# Substitutions in an antibody Fv against a Finegoldia spore coat protein

A helical leucine sits at the middle of this site on the Finegoldia spore coat protein, and all three heavy-chain CDR loops of the starting antibody reach it. The structures and outcomes described here all come from a prediction model, not from measurement, and real binding may differ.

The target, possibly a single domain of the protein: MANTEQKIMDLIPEEMKNKLPGFLQGGALSEIVNKVKEQHPDLYKKVEESEGQIPEDVKQKLTEVFNNFTQQK

The starting Fv: VH: EVQLVQSGAEVKKPGSSVKVSCKASGGIFSNYVYSWVRQAPGQGLEWMGGILPKYGAKNYAQKFQGRVTITADESTSTAYMELSSLRSEDTAVYYCARLKLNGLILIPESWGQGTLVTVSS VL: NFMLTQPHSVSESPGKTVTISCTRSSGNIGDYNVYWYQQRPGSAPTTVIYRYDQRPSGVPDRFSGSIDSSSNSASLTISGLKTEDEADYYCQSDDLSDYDTVFGGGTKLTVL

In silico complex, binder last:
Amino acid sequence: MANTEQKIMDLIPEEMKNKLPGFLQGGALSEIVNKVKEQHPDLYKKVEESEGQIPEDVKQKLTEVFNNFTQQK
Amino acid sequence: EVQLVQSGAEVKKPGSSVKVSCKASGGIFSNYVYSWVRQAPGQGLEWMGGILPKYGAKNYAQKFQGRVTITADESTSTAYMELSSLRSEDTAVYYCARLKLNGLILIPESWGQGTLVTVSS
Amino acid sequence: NFMLTQPHSVSESPGKTVTISCTRSSGNIGDYNVYWYQQRPGSAPTTVIYRYDQRPSGVPDRFSGSIDSSSNSASLTISGLKTEDEADYYCQSDDLSDYDTVFGGGTKLTVL
């Protein structure tokens, strides 16, 4: 469970994180992981079930999800 | 409707402390960032610090390190800012502001009405 | 550490357009979020722009924000000026690797 969340956090590009004050970054990353779990449970489960590297198609889909989160108003 | 209601004006002596409260209504209290900003008479806005209660994250401006403590009480939906070792130059209106953290976007929502703190002998 | 520099005052006639600048002393302004606040006399500030160009709900579309990389500045533009726009305006930005957030010195807008 913690490993799954950390894997997702590690996929978030640094330039996306750099738009926030430093003390908020940890909370923002946790919030993004919670949104992935809530809104994209199939992707979350695929990461959870991965044994080593996350499948490339899952990485691509997660990257698209992250981009959508940073473009929302 | 989002409202931030702050505690009333205070008159303090140099060397004492003040604790200003900011009661929030609407939404889940701990999911928001609470920022503290002050404004000395005739001057601009100055950031003091902020807290995101859900994740226990907080920070203080360098100028106030060691003198400011920002806390939050979820049971009363209230954020607090305490400033110690008061000097006359700490005379200011103290504001709280509420910001929503939506993904990686910080969206300002509302400001409290302000709390005048006067530091005089 | 960085500073945000604003003009001390600007004035313009009703119906016209005004632009208030906010120049960042170090770092590329486009790498950071920029916020704009309006403060009428005797009142708490309100937010008119976040993320350098986004309006909160309820803010008229005659308020807009932009960034100019060549001058390392952000701008608040108010078109169709109204007398109620007379206020102090503050920009704010953050340091991504630091713990501080910084306000500009403020700009008094007079609508003549």

Binder residues carry H: for the heavy chain or L: for the light chain, and target residues have no prefix. Numbering runs sequentially along each chain, without an antibody scheme.

That central leucine, L24, meets H:V33, H:L52 and H:L106. CDR-H2 also covers F23 and E31, CDR-H3 extends toward M16, I32 and T70, and the light chain lies along N18 to P21.

Design 1. Substituting I to L at position H:51 and R to L at position L:51 leaves the ranking about level with the start. Either side chain at H:51 only grazes F23. In CDR-L2, leucine cannot replace the arginine's hydrogen bond to the T70 backbone, so that bond appears dispensable. The starting design is retained.

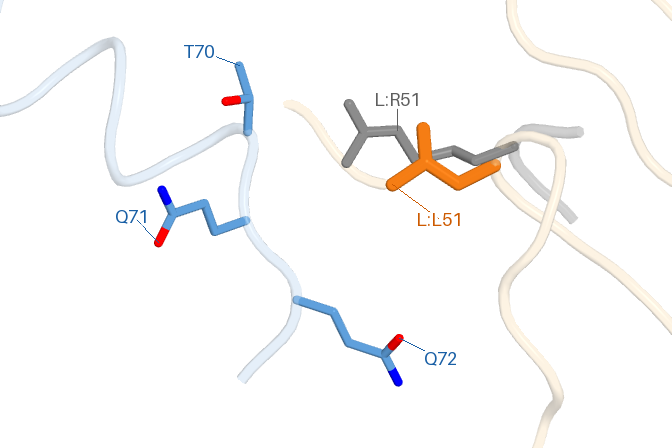
R to L at position L:51 near T70, Q71 and Q72, with the old side chain gray, the new one orange and target residues blue. Here and below, any dashes link polar atoms that lie close in one sampled model; the description keeps to bonds found in a majority of the models.

Design 2. L to G at position L:96 ranks far better and gives the best design so far. The CDR-L3 leucine rests against N18 and L20, whereas glycine makes a main-chain hydrogen bond with the backbone of G22. A branched, hydrophobic side chain may suit this partly polar patch poorly, and removing it plausibly lets the loop settle against the target.

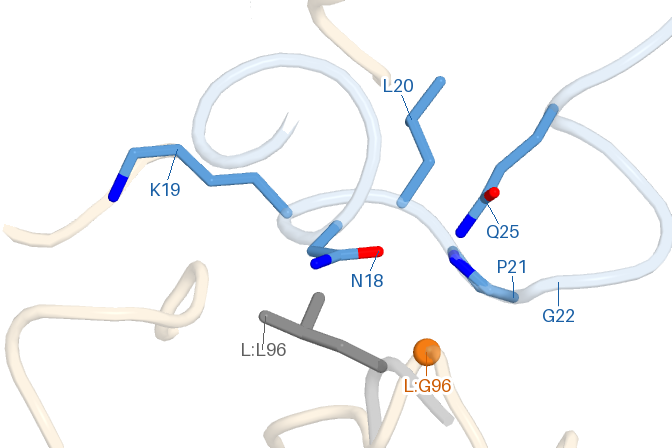
L to G at position L:96, with target residues N18 through G22 and Q25.

Design 3. Together, K to Y at position H:54 and K to V at position H:58 are predicted to weaken binding. H:K54 forms a salt bridge with E31, while the neutral tyrosine finds no lasting partner, and neighboring H:Y55 loses its packing against E31. Position H:58 only brushes F23 either way. The lost charge pair is the likelier cause, although the substitutions are not tested separately. Both are dropped.

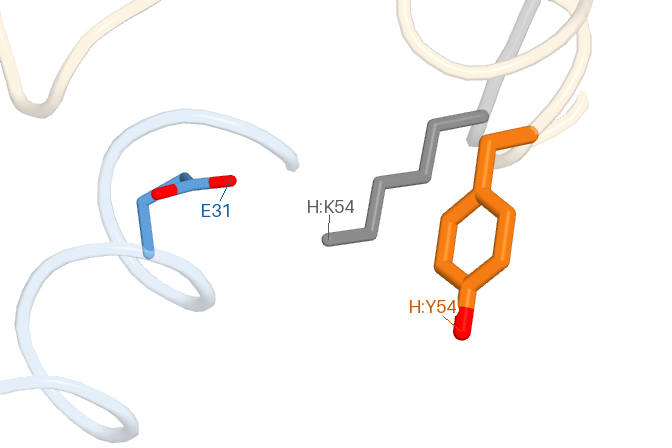
K to Y at position H:54, beside target E31.

Design 4. L to F at position H:104 is predicted to be tolerated, without gain. This CDR-H3 leucine sits among M16, L20, I32 and T70. The larger ring leaves T70 and adds I12, K17, A28 and L29. The largely hydrophobic pocket seems to accept either residue, and touching more of it brings no evident reward. Leucine stays.

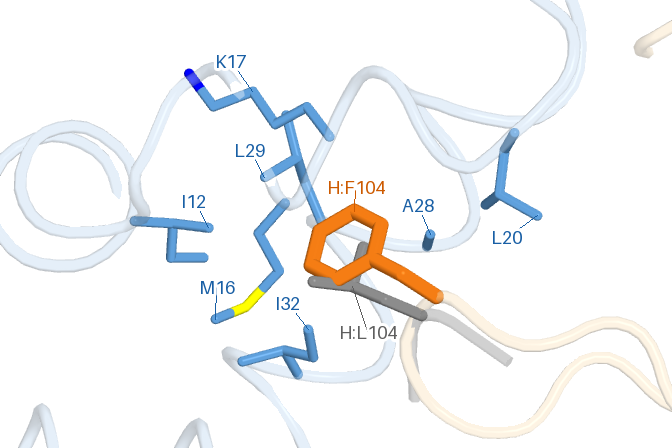
L to F at position H:104, among target I12, M16, L20, L29 and I32.

Design 5. With N to E at position H:102 and N to K at position L:28, the ranking hardly moves. H:N102 hydrogen-bonds to K35, but glutamate, despite its complementary charge, merely skims F69. Position L:28 has no stable contact before or after. Neither substitution is kept.

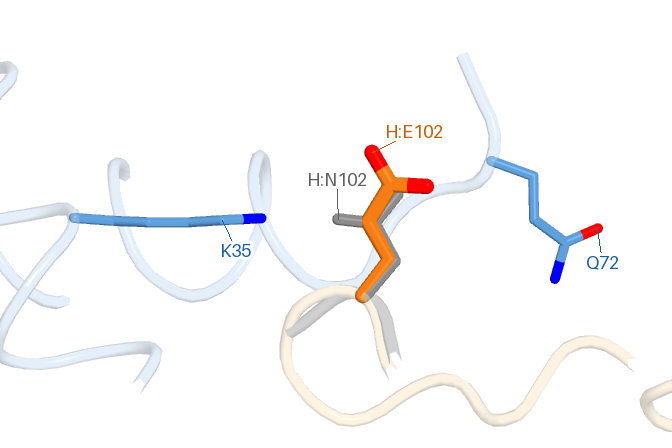
N to E at position H:102, with target K35 and Q72.

Design 6. D to H at position L:94 with Y to D at position L:99 is predicted to boost binding. Where L:D94 only leans on P21, histidine packs against L20 and P21 and hydrogen-bonds to the backbone of N18, K19 and L20. L:D99 gives up the tyrosine's contacts with G22 and F23. Nearby, L:Y32 gains contact with N18, and the L:G96 backbone bonds to Q25. A ring that can both pack and hydrogen-bond may suit this exposed stretch of backbone, but the gain belongs to the pair. Both join the best design so far.

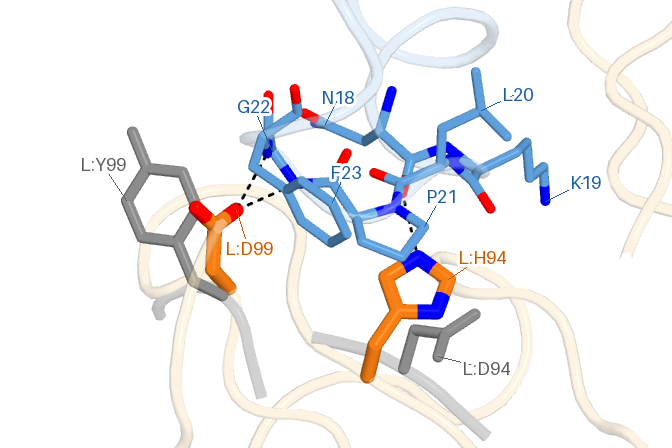
D to H at position L:94 and Y to D at position L:99, along target N18 through F23.

Design 7. L to F at position H:101 plus N to W at position H:102 ranks about the same. Phenylalanine keeps A28 and trades L20 for G27, while tryptophan exchanges the K35 hydrogen bond for contact with F69, Q72 and K73. H:L104 also slips off L20. The gains and losses may cancel, and neither aromatic is adopted.

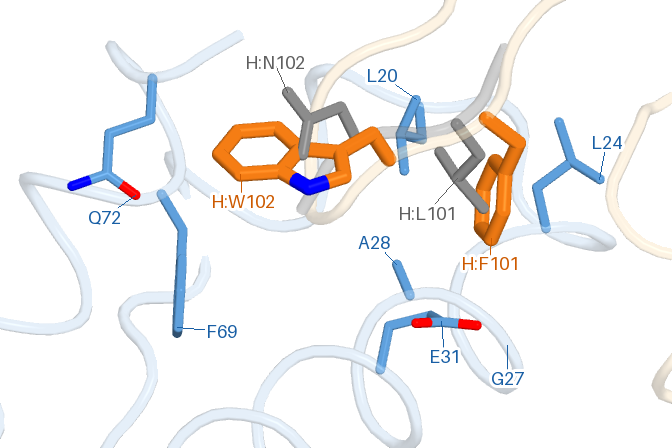
L to F at position H:101 and N to W at position H:102, with target L20, G27, A28, F69 and Q72.

Design 8. Predicted binding is essentially unchanged by D to N at position L:31 and R to K at position L:51. Position L:31 stays at the fringe, near N18 and K19. Lysine, also a hydrogen-bond donor, preserves the bond to the T70 backbone. Bonds from L:Y52 to K19 and from L:H94 to the L20 backbone disappear at no apparent net cost. The pair is set aside.

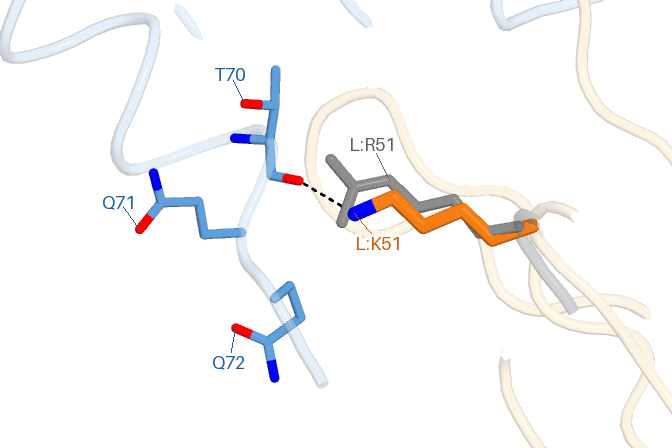
R to K at position L:51, near target T70, Q71 and Q72.

Design 9. The design with L to T at position H:52 is expected to be a weaker binder. Both residues touch L24, so the contacts alone do not explain the drop. Threonine is shorter and partly polar, and probably covers the central leucine less well. H:L52 is retained.

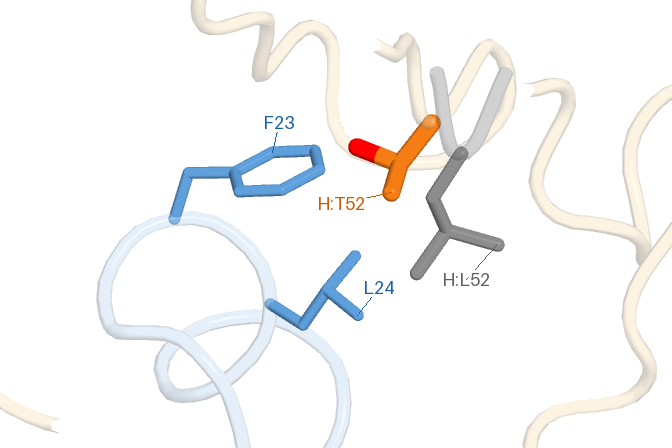
L to T at position H:52, beside target F23 and L24.

Design 10. I to L at position H:105 ranks level with the best design so far. Isoleucine lies against T70, whereas leucine makes only glancing contact with L20 and Q72, and the bond from L:G96 to Q25 is lost. Close packing at H:105 thus seems to matter little. Isoleucine stays.

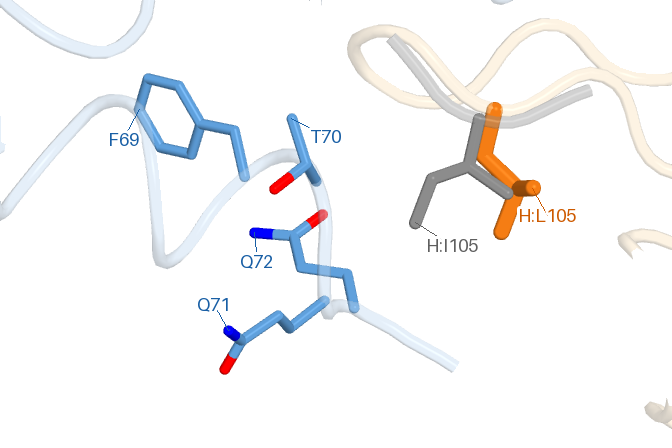
I to L at position H:105, with target F69 through Q72.

Design 11. G to H at position H:50 is predicted to be severely damaging. Glycine scarcely reaches F23, and histidine presses against it. On the light chain, however, L:H94 loses its bonds to the N18 and L20 backbone, and L:G96 loses its bond to Q25. One reading is that the added bulk crowds F23 and shifts the target against CDR-L3. Glycine is kept.

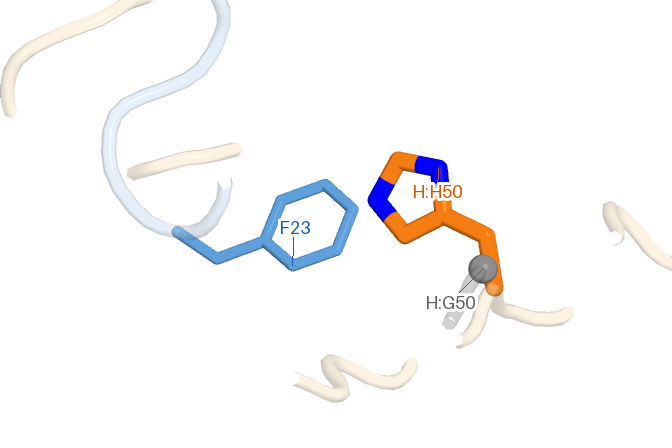
G to H at position H:50, next to target F23.

Design 12. N to I at position H:102 and G to K at position L:30 are predicted to be tolerated, with no advantage. Isoleucine cannot hydrogen-bond to K35 through its side chain and only grazes K73. The bond from L:30 to K19 uses the main chain, so it survives the added side chain, although the bond from L:G96 to Q25 goes. Neither substitution is carried forward.

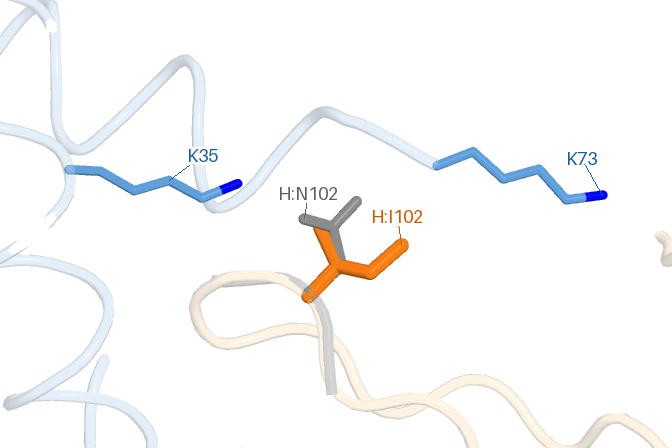
N to I at position H:102, with target K35 and K73.

Design 13. Combining L to V at position H:101 with G to S at position L:96 makes little difference to the ranking. The shorter valine holds A28 but releases L20. Serine touches and hydrogen-bonds to N18 in place of glycine's bond to Q25, while L:H94 loses its bond to the K19 backbone. A small polar residue appears acceptable at L:96, but the best design so far stands.

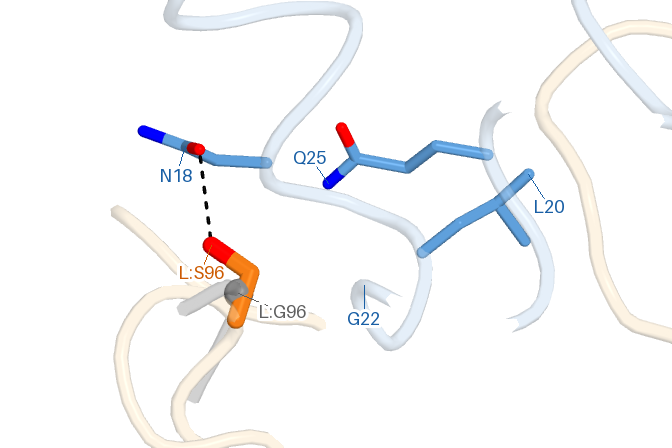
G to S at position L:96, among target N18, L20, G22 and Q25.

Design 14. L to W at position H:52 with L to V at position H:101 is predicted to strengthen binding. Tryptophan keeps L24 and extends over G27, A28 and E31, where the small glycine and alanine plausibly leave room for a broad ring. Valine again holds only A28. H:L106 gains P21, while H:Y55 leaves S30 and L:H94 loses its bonds to the N18 and L20 backbone. Since valine is part of a neutral pair in design 13, tryptophan is the likelier contributor, though it is not tested alone. Both enter the best design so far.

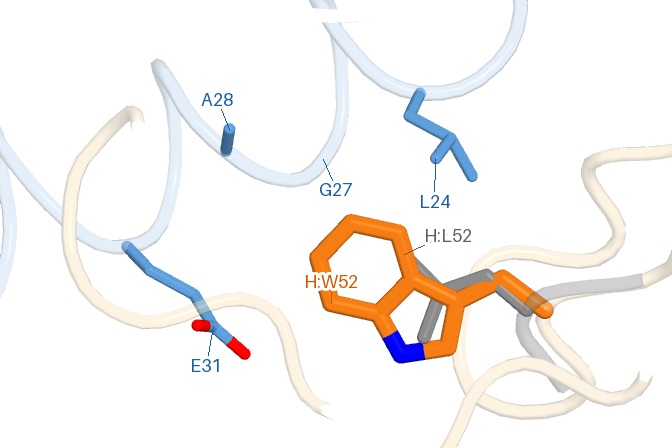
L to W at position H:52, with target L24, G27, A28 and E31.

Design 15. The ranking holds steady after N to K at position H:102 and N to A at position L:33. Lysine loses the K35 bond and hovers near F69 and Q71 through K73. Alanine forfeits both the asparagine's packing against K19 and its bond to that backbone. L:Y52 also loses its K19 bond, and L:H94 switches its bond from K19 to N18. This polar network seems able to rearrange, and neither substitution is kept.

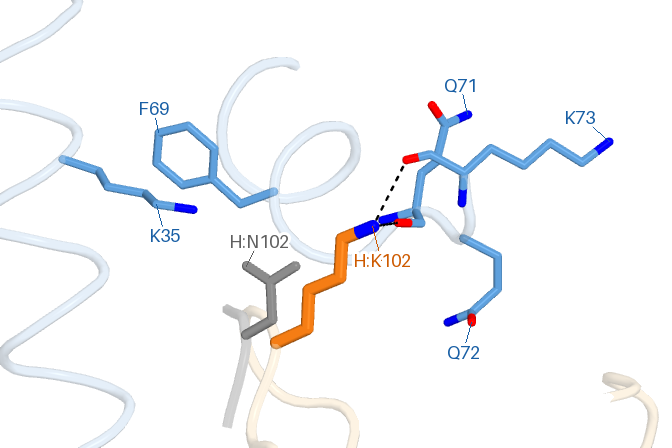
N to K at position H:102, with target K35, F69, Q71, Q72 and K73.

Design 16. N to G at position H:102 with G to Q at position L:96 is predicted to leave binding about where it is. Glycine gives up the K35 bond. L:G96 now touches the target only lightly, whereas glutamine packs against N18 and hydrogen-bonds to it. L:H94 trades its bond to the K19 backbone for N18 and L20. Since glutamine fits, leucine's earlier handicap may reflect branching or hydrophobicity more than size, though the surrounding residues have since changed. The pair is not adopted.

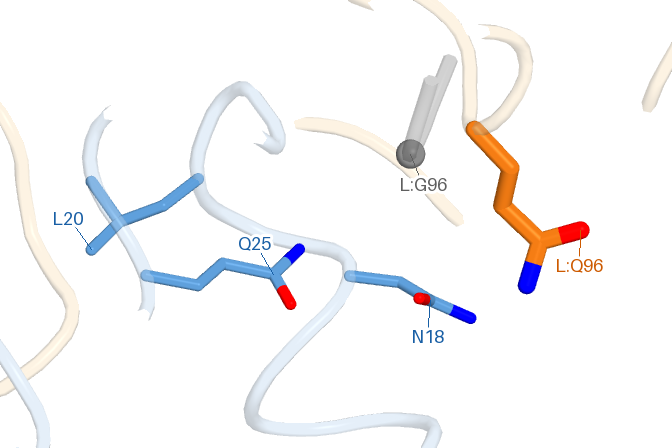
G to Q at position L:96, near target N18, L20 and Q25.

Design 14 is the best overall. It carries H:W52, H:V101, L:H94, L:G96 and L:D99, ranks far better than the start, and has a confidently predicted interface.

Its sequence: VH: EVQLVQSGAEVKKPGSSVKVSCKASGGIFSNYVYSWVRQAPGQGLEWMGGIWPKYGAKNYAQKFQGRVTITADESTSTAYMELSSLRSEDTAVYYCARLKVNGLILIPESWGQGTLVTVSS VL: NFMLTQPHSVSESPGKTVTISCTRSSGNIGDYNVYWYQQRPGSAPTTVIYRYDQRPSGVPDRFSGSIDSSSNSASLTISGLKTEDEADYYCQSHDGSDDDTVFGGGTKLTVL

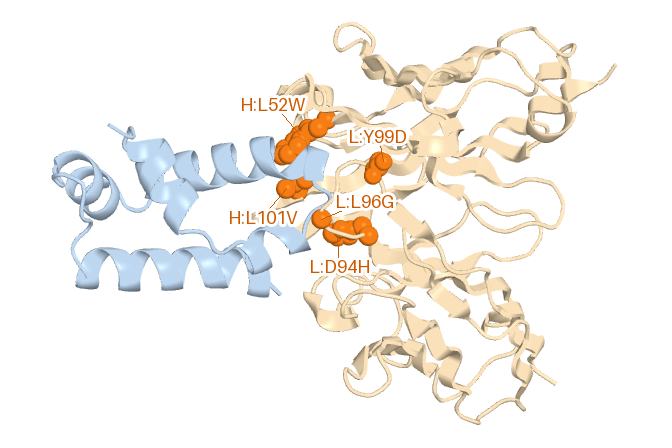
The final complex, with the target pale blue, the binder pale orange and side chains that differ from the start as orange spheres.

For this target, the predictions favor hydrophobic cover over L24 and the adjoining helix. That means a large nonpolar residue at H:52, best seen as tryptophan alongside H:V101, with H:V33 and H:L106 around it. Leucine or phenylalanine at H:104 fills the pocket by M16 and I32, and a positive charge at H:54 appears worth keeping opposite E31. Along N18 to G22, the predictions favor glycine or a neutral polar residue at L:96, and L:H94 together with L:D99.

They disfavor bulk at H:50 most sharply, along with leucine at L:96 and a small polar residue at H:52. Positions H:102 and L:51 accept varied side chains, so their hydrogen bonds seem to add little to predicted binding.